Designing a minibinder against arsenate reductase

How does a small protein hold on to a surface that carries both kinds of charge? Our target is arsenate reductase from Nonomuraea, and the site mixes arginines and a lysine with glutamates, small side chains and exposed backbone. Water already solvates the polar groups well, so a binder has to compensate for whatever water it displaces.

Here is the target: MEIWINPACSKCRSALSVLDAEAAEYTVRRYLDDPPDEAEIREVLTRLGLEPWDIARTGEARAAELGMDAWPRDAQTRDRWICALAEHPILIQRPIITADDGSAVIGRSEEAVRDALSRPSPGDAGA

And here is the starting binder, 63 residues long: SYREILERLYYRYYIYKMIVLAMILEMLARNPDAEDDRRYRYLHRMHEMLQDIIEDLRDEMAN

Predicted starting complex, target first:
């Protein structure tokens, strides 16, 4: 289990508290210090089952600077959104939890975090 | 009421966010290369913190 963390984010701290309370084993990725490239963002979107505009924090100053409110949310602009998330990782919604089965959730509620914990690990499912 | 308090805080922090955003956009308009400026980066961090507070308040009002 990996969790993408901004330490300044209260939702990230809340998610970590739930994981710690459940004695979960996880690795932390400080994605602002170790940003994902476009390939990693595409992989994470697949694991989430979401589109890039679903995980873009359009309320950020960077989004206003880029004029992202005017961007279409369609197949023709999808790569533009992904490029923006890779170039400006502050735009990425957090925390992102990659569960042991390879799926992912946006861990912004206790329910979402516990859902990620309930997913079977590859060893448990395959053994 | 609790909801009225949340709404008042949401509006207050939204105003603060918009003021900081205006400062960021003004710096960029004066100098397109301002992105490396320490003050520009500080204002961006302030805006991020304000946006997080606003999102938390919105989430709380939805429950």
């Amino acid at each position: 289990m990996e969790i993408w963390i901004n330490p300044a984010c209260s939702k990230c701290r809340s998610a970590l508290s739930v994981l710690d309370a459940e004695a979960a084993e996880y690795t932390v990725r400080r994605y602002l210090d170790d940003p994902p490239d476009e390939a990693e963002i595409r992989e994470v979107l697949t694991r989430l089952g979401l589109e890039p505009w679903d995980i873009a924090r359009t309320g950020e100053a960077r989004a206003a600077e880029l004029g992202m409110d005017a961007w279409p949310r369609d197949a023709q602009t999808r790569d533009r959104w992904i490029c923006a998330l890779a170039e400006h990782p502050i735009l990425i919604q957090r925390p992102i939890i990659t569960a042991d089965d390879g799926s992912a959730v946006i861990g912004r509620s206790e329910e979402a975090v516990r859902d990620a914990l309930s997913r079977p690990s590859p060893g448990d499912a395959g053994a | 009421s609790y909801r009225e308090i949340l709404e008042r805080l949401y509006y207050r922090y939204y105003i603060y966010k918009m003021i900081v955003l205006a400062m960021i956009l003004e710096m960029l308009a004066r100098n397109p290369d301002a992105e490396d400026d320490r003050r520009y980066r500080y204002l961006h961090r302030m805006h991020e913190m304000l946006q997080d507070i606003i999102e938390d308040l919105r989430d709380e009002m939805a429950n």

All structures and outcomes here are computed rather than measured, with each effect drawn from a comparison of modelled interfaces.

At the start, the binder's first helix lies against target A61, A64 and E65. Its second helix runs from that same patch toward target R57, R94 and R108. Each variant is made from, and compared with, the best design so far, which we call the parent sequence. Substitutions are always in the binder.

We begin with Y2R, E48S and Q51E. Binder Y2, in the first helix, has no stable contact, while in the second helix E48 rests on target I90 and Q51 on target G59. Compared with the starting sequence, these substitutions produce tighter predicted binding. S48 now hydrogen-bonds to target E60, E51 stays against target G59, and R2 finds no partner. Replacing an acid near target E60 with a small hydrogen-bond donor plausibly helps, though we cannot credit any one change. All three carry forward into the new parent sequence.

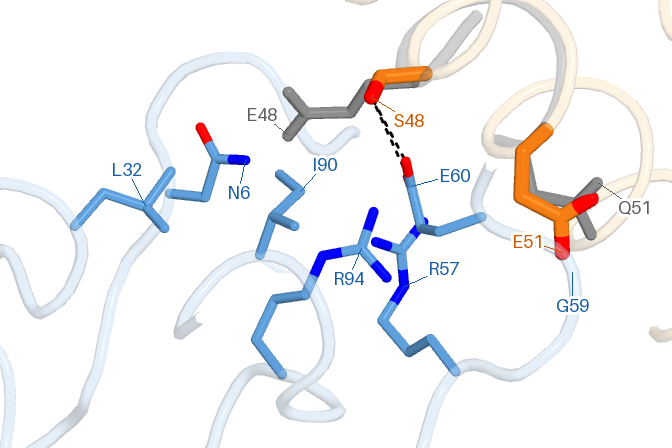
E48S and Q51E near target G59, E60 and I90, with old side chains gray, new ones orange and target residues blue. Throughout, dashed lines are the polar contacts of just the one model drawn; the text counts only contacts that most of the models share.

Now take L28K, H44Q and H47Y. Binder L28, in the first helix, leans on target E65. In the second helix, H44 covers target A61 and R62 and hydrogen-bonds to target E65, while H47 lies over target E60 and A61, bonding to the latter's backbone. In the model, the change seems to hurt badly. K28 makes no lasting contact, Q44 only grazes the target, and binder L21 loses target A61, although Y47 finds the backbone of target G59. The histidine rings probably offer a fit that their replacements miss, and we keep the parent.

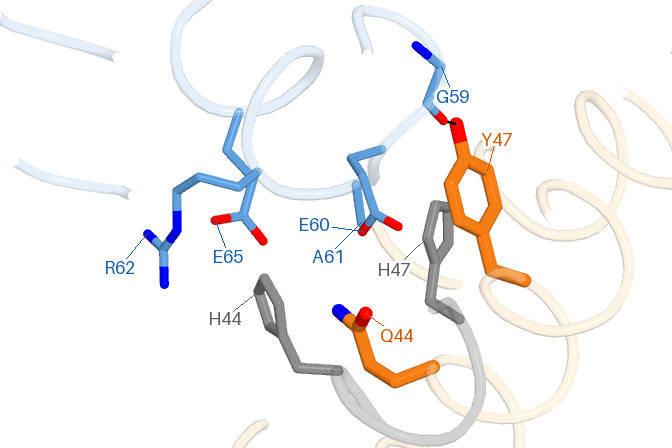
H47Y and H44Q beside target G59, E60, A61, R62 and E65.

Consider Y40T, H47S and S48H. Binder Y40, in the second helix, hydrogen-bonds to target E65, as H47 does to target A61 and S48 to target E60. As a result of these substitutions, predicted affinity decreases sharply. The model cannot place this binder reliably, so its contacts are unknown. Threonine and serine may simply be too short to reach where the rings did.

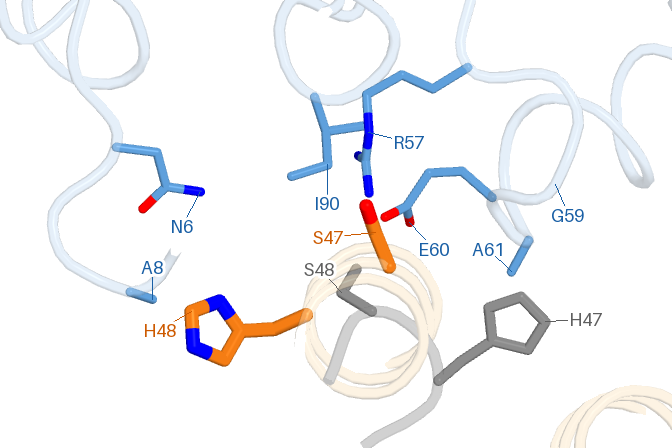
H47S and S48H, laid onto the parent's pose, near target E60, A61 and I90.

Next come E35Q, D52V and D56M. Binder E35, in the loop, forms a salt bridge with target R62. In the second helix, D52 pairs with target R57 and R94, and D56 with target R108 while also hydrogen-bonding to target S10. The computed verdict on binding is a large loss. No dependable arrangement emerges, perhaps because neutral side chains leave those arginines without countercharges.

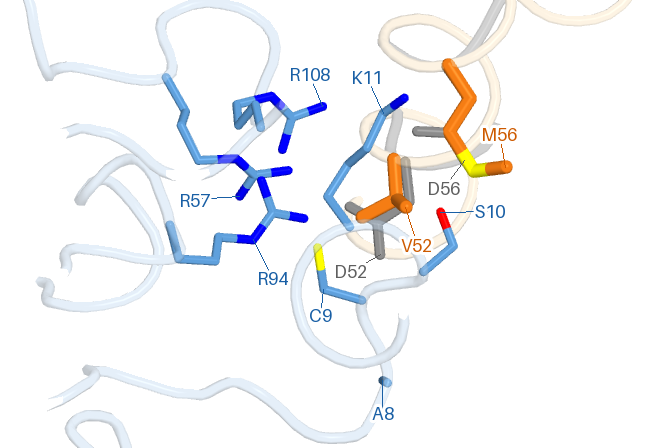
D52V and D56M, laid onto the parent's pose, near target S10, R57, R94 and R108.

Another variant combines K17Q, I24M and D52S. In the binder's first helix, K17 hydrogen-bonds to the backbone of target G59 and I24 brushes target A61 and E65; D52 bridges target R57 and R94. Relative to the parent sequence, this produces much looser predicted binding, with the binder's position uncertain. Losing the D52 carboxylate is a suspect shared with the previous variant, but neither isolates it.

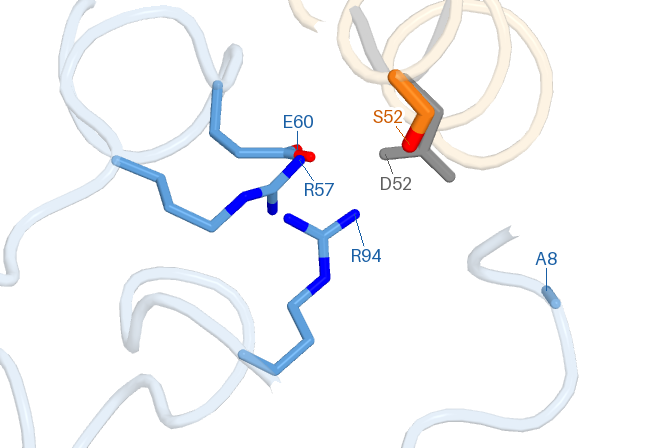
D52S, laid onto the parent's pose, near target R57, E60 and R94.

With E35D, E51D and E55Q, we alter the binder glutamates that meet target R62 and G59, along with E55, which sits in the second helix paired with target R57, R94 and R108. The change seems to hurt predicted binding severely, and the model settles on no trustworthy complex. Aspartate keeps the charge with less reach, while glutamine keeps the reach without the charge, and either shortfall could matter.

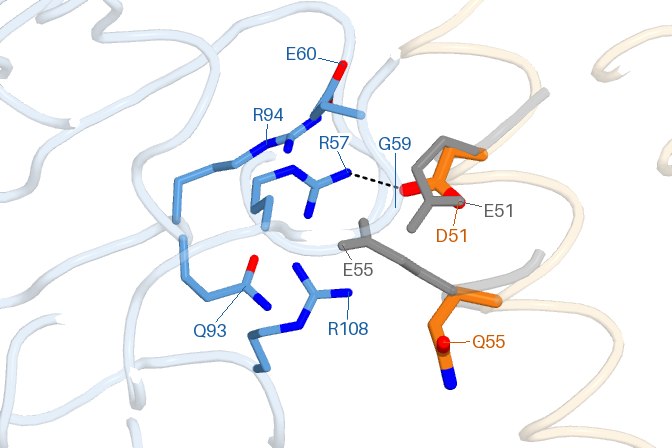
E51D and E55Q near target R57, G59, R94 and R108.

Turn to Y40L, S48Y and D59N. Binder Y40 and S48 donate hydrogen bonds to target E65 and E60 respectively, and D59, late in the second helix, pairs with target R108. With these substitutions, expected affinity falls steeply. We have no reliable geometry to inspect, but leucine lacks a hydroxyl, asparagine lacks a charge, and tyrosine may crowd the space that serine occupied.

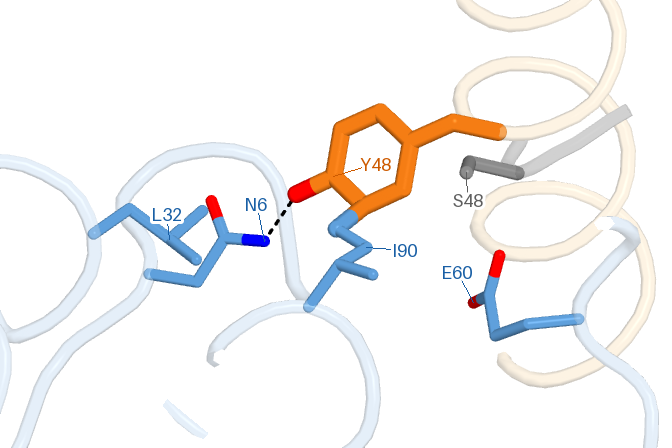
S48Y among target N6, L32, E60 and I90.

What about E51T, E55Y and D59Y? Binder E51 rests on target G59, E55 faces the target's arginine cluster, and D59 meets target R108. The predicted result for binding is a heavy loss, and the placement is unresolved. Tyrosine can stack against arginine, but it probably cannot stand in for a carboxylate amid so much positive charge.

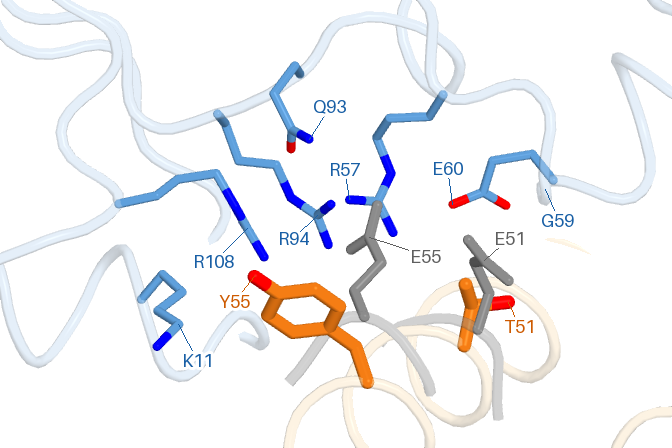
E55Y and E51T near target R57, G59, R94 and R108.

E51S, E55Q and D59Y replace the same binder acids, which face target G59 and the arginines. Set against the parent sequence, they produce far looser modelled binding. This time we can read the contacts. S51 hydrogen-bonds to the backbone of target G59 and Q55 to target R108, while Y59 merely skims target K11. Binder D56 also loses its salt bridge to target R108. Neutral hydrogen bonds appear to be a poor exchange for ion pairs here.

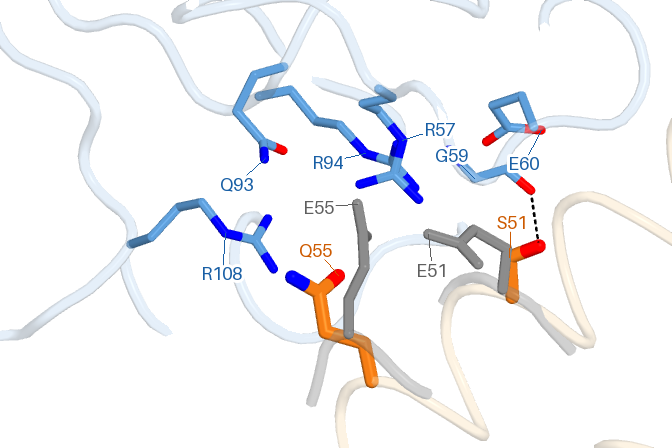
E55Q and E51S near target R57, G59, R94 and R108.

In E51S, D56Q and D59G, the outgoing binder residues touch target G59, target S10 and R108, and target R108, respectively. The change seems to hurt greatly in the prediction, leaving no credible docking. Binder E55 is still present, so it is apparently insufficient by itself. Lost charge may be responsible, and glycine may also fray the helix end.

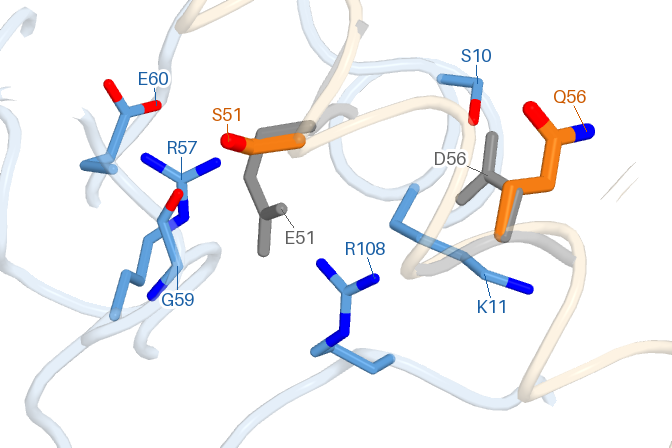
D56Q and E51S, laid onto the parent's pose, near target S10, G59 and R108.

Now we try E35R, E51K and E55D, at binder glutamates that contact target R62, target G59 and the arginine cluster. As a result, computed affinity decreases dramatically, and the new contacts cannot be assigned. A likely cause is the reversal of charge near a site rich in arginine, particularly opposite target R62, although the shorter D55 could contribute.

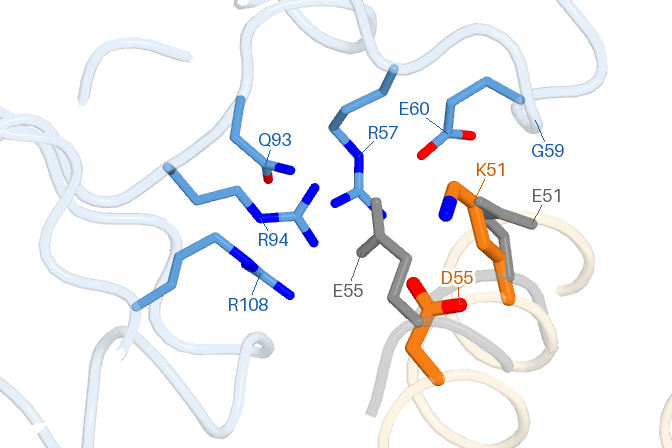
E51K and E55D near target R57, G59, R94 and R108.

Look at K17E, L28T and Y40R. Binder K17 bonds to the backbone of target G59, while L28 and Y40 both meet target E65. The binding prediction is a major loss, with no well-defined complex. Glutamate cannot donate a hydrogen bond as lysine does, and threonine is a poorer helix former than leucine. Either might outweigh any attraction between R40 and target E65.

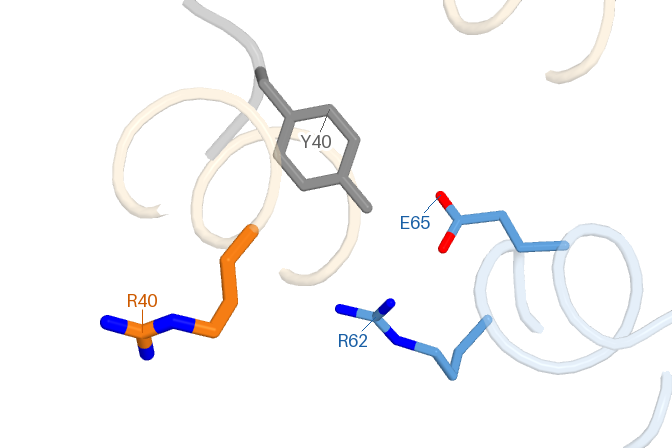
Y40R, laid onto the parent's pose, beside target R62 and E65.

Then there are Y40H, E51Q and E55D, where the parent touches target E65, target G59 and the arginine cluster. This variant produces much looser predicted binding than its parent, and its orientation is in doubt. Q51 simply restores the starting residue, so suspicion falls more on the shortened reach at binder positions 40 and 55.

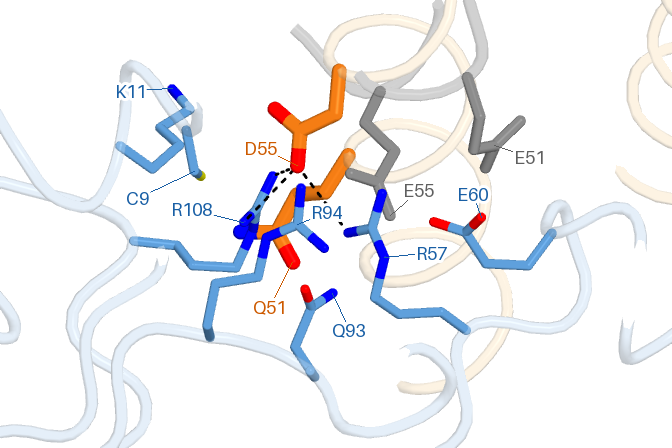
E55D and E51Q near target R57, Q93, R94 and R108.

Take K17R, L28F and E51M. Binder K17 and E51 both contact target G59, and L28 lies against target E65. The change seems to hurt predicted binding, clearly though less drastically. Each new side chain keeps its predecessor's contact. Nearby, binder I24 gains target A61 and L25 gains target A64 and E65, while L21 loses target A64. The first helix may be adjusting to phenylalanine, but the contacts do not readily explain the decline.

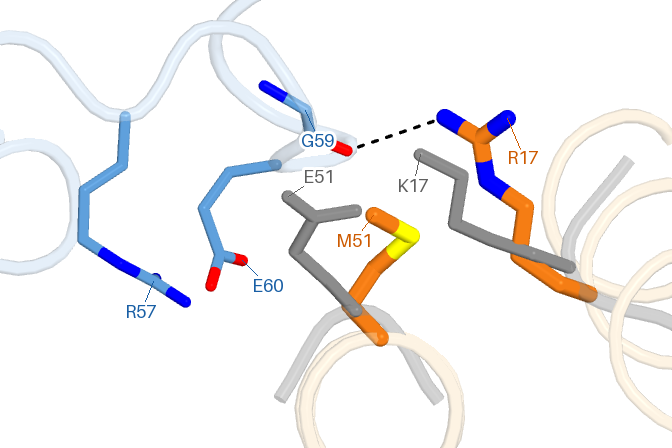
E51M and K17R beside target R57, G59 and E60.

Y40F, E55R and D59E change the binder's hydrogen-bond donor to target E65, its acid within the arginine cluster, and an acid paired with target R108. Modelled affinity decreases markedly as a result, and no convincing bound structure appears. Putting arginine among arginines is the most obvious liability, though phenylalanine also gives up the tyrosine hydroxyl.

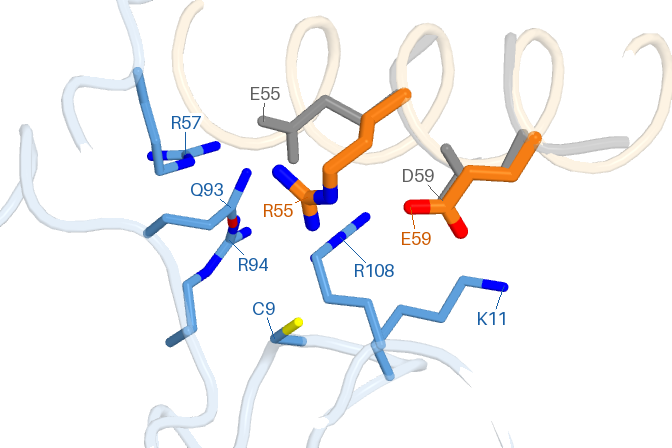
E55R and D59E, laid onto the parent's pose, near target K11, R57, R94 and R108.

We move to L28P, Y40L and E51R. In the parent, L28 and Y40 engage target E65, and E51 touches target G59. The computed call on binding is a large loss. The binder shifts: P28 has no steady partner, L40 hardly reaches target R62, and R51 bonds to the backbone of target G59. Binder R45 picks up target D33, but K17 lets go of target G59 and E35 of target R62. Proline may distort the first helix and encourage this rearrangement.

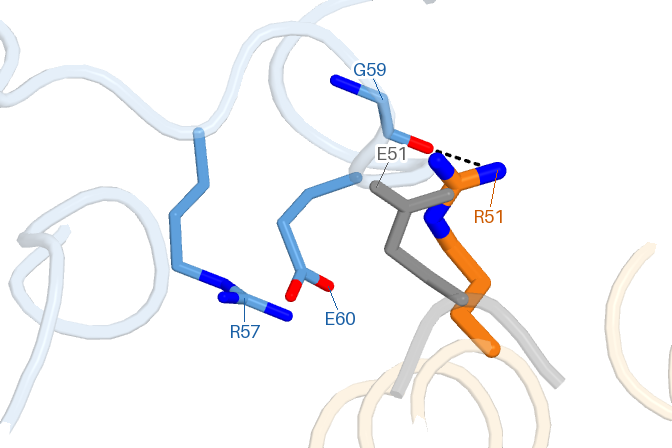
E51R beside target R57, G59 and E60.

Consider H47Y, D56Q and D59Y. Binder H47 covers target E60 and A61, and both aspartates pair with target R108. Compared with the parent sequence, the variant gives far weaker expected binding. Its contacts are too uncertain to describe, but we can reasonably suspect both a larger ring near target A61 and less negative charge near target R108.

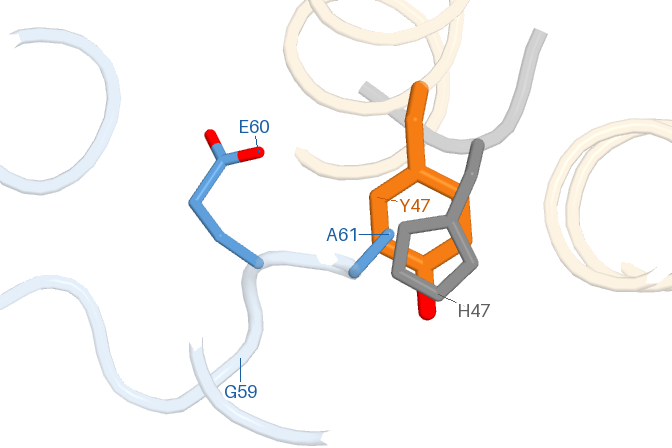
H47Y beside target G59, E60 and A61.

In S48T, E51H and D52Y, the old binder residues hydrogen-bond to target E60, rest on target G59, and bridge target R57 and R94, respectively. The change seems to do substantial harm in the model, which finds no secure placement. Each side chain grows and two acids disappear, so crowding and lost attraction are both plausible.

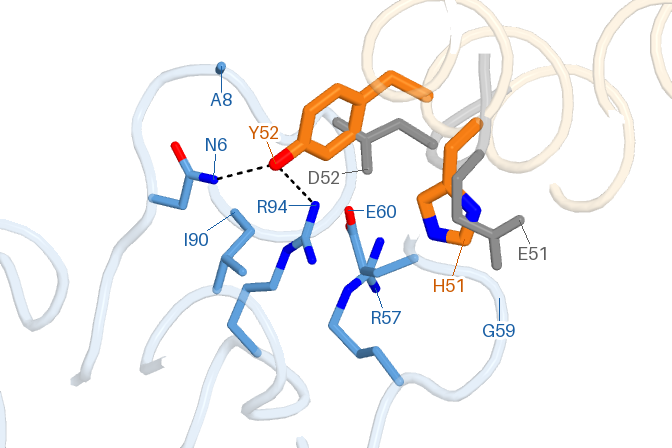
D52Y and E51H near target R57, G59, E60 and R94.

Still working from the parent that carries Y2R, E48S and Q51E, we make L28R, M46K and I54V. Binder L28 rests against target E65, while M46 and I54, in the second helix, have no persistent target contact. As a result of these substitutions, predicted affinity increases. R28 forms a salt bridge with target E65, despite lying close to target R62, and K46 and V54 remain without partners. Binder I24 and L25 settle against target E65, binder E35 no longer sits near that like charge, and E55 gains a hydrogen bond to target Q93. The new ion pair is an appealing explanation, but indirect effects of the other substitutions cannot be excluded. All three are kept.

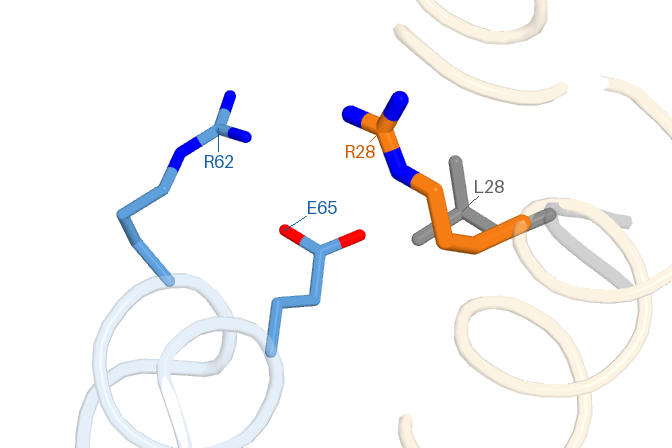
L28R beside target R62 and E65.

The best design overall therefore carries Y2R, L28R, M46K, E48S, Q51E and I54V. Its predicted binding is far better than that of the start, and its interface is modelled with confidence.

Its sequence is: SRREILERLYYRYYIYKMIVLAMILEMRARNPDAEDDRRYRYLHRKHSMLEDIVEDLRDEMAN

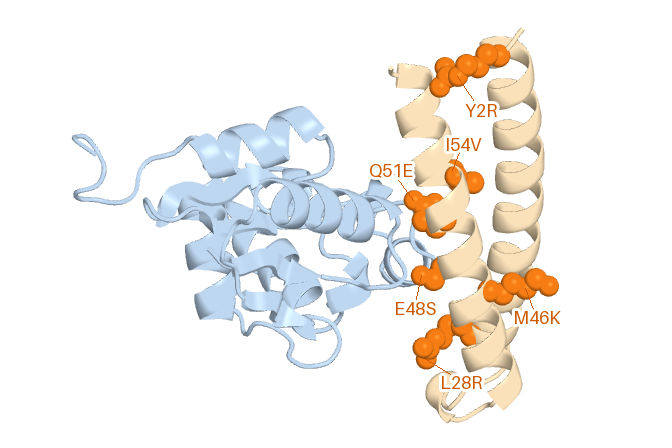
The whole final complex, with the target pale blue, the binder pale orange and side chains that differ from the start as orange spheres.

So what does this target want? Because substitutions always come in groups, the lessons are firmer for patches than for single residues. The predictions favor an acidic face on the binder's second helix: D52 for target R57 and R94, a full-length glutamate at 55 for those arginines and target R108, D59 for target R108, and D56 beside target S10. Along target G59, E60 and A61, they favor binder E51, a small hydrogen-bond donor at 48, and histidines at 44 and 47.

Around target A61 to E65, the predictions favor aliphatic packing from binder L21, I24 and L25, together with specific polar partners: E35 for target R62, an arginine at 28 for target E65, and the Y40 hydroxyl for both. They argue against neutralizing or reversing the acids that face the target's arginines, replacing the rings at binder positions 40, 44 and 47, adding bulk at 48, or putting proline into the first helix.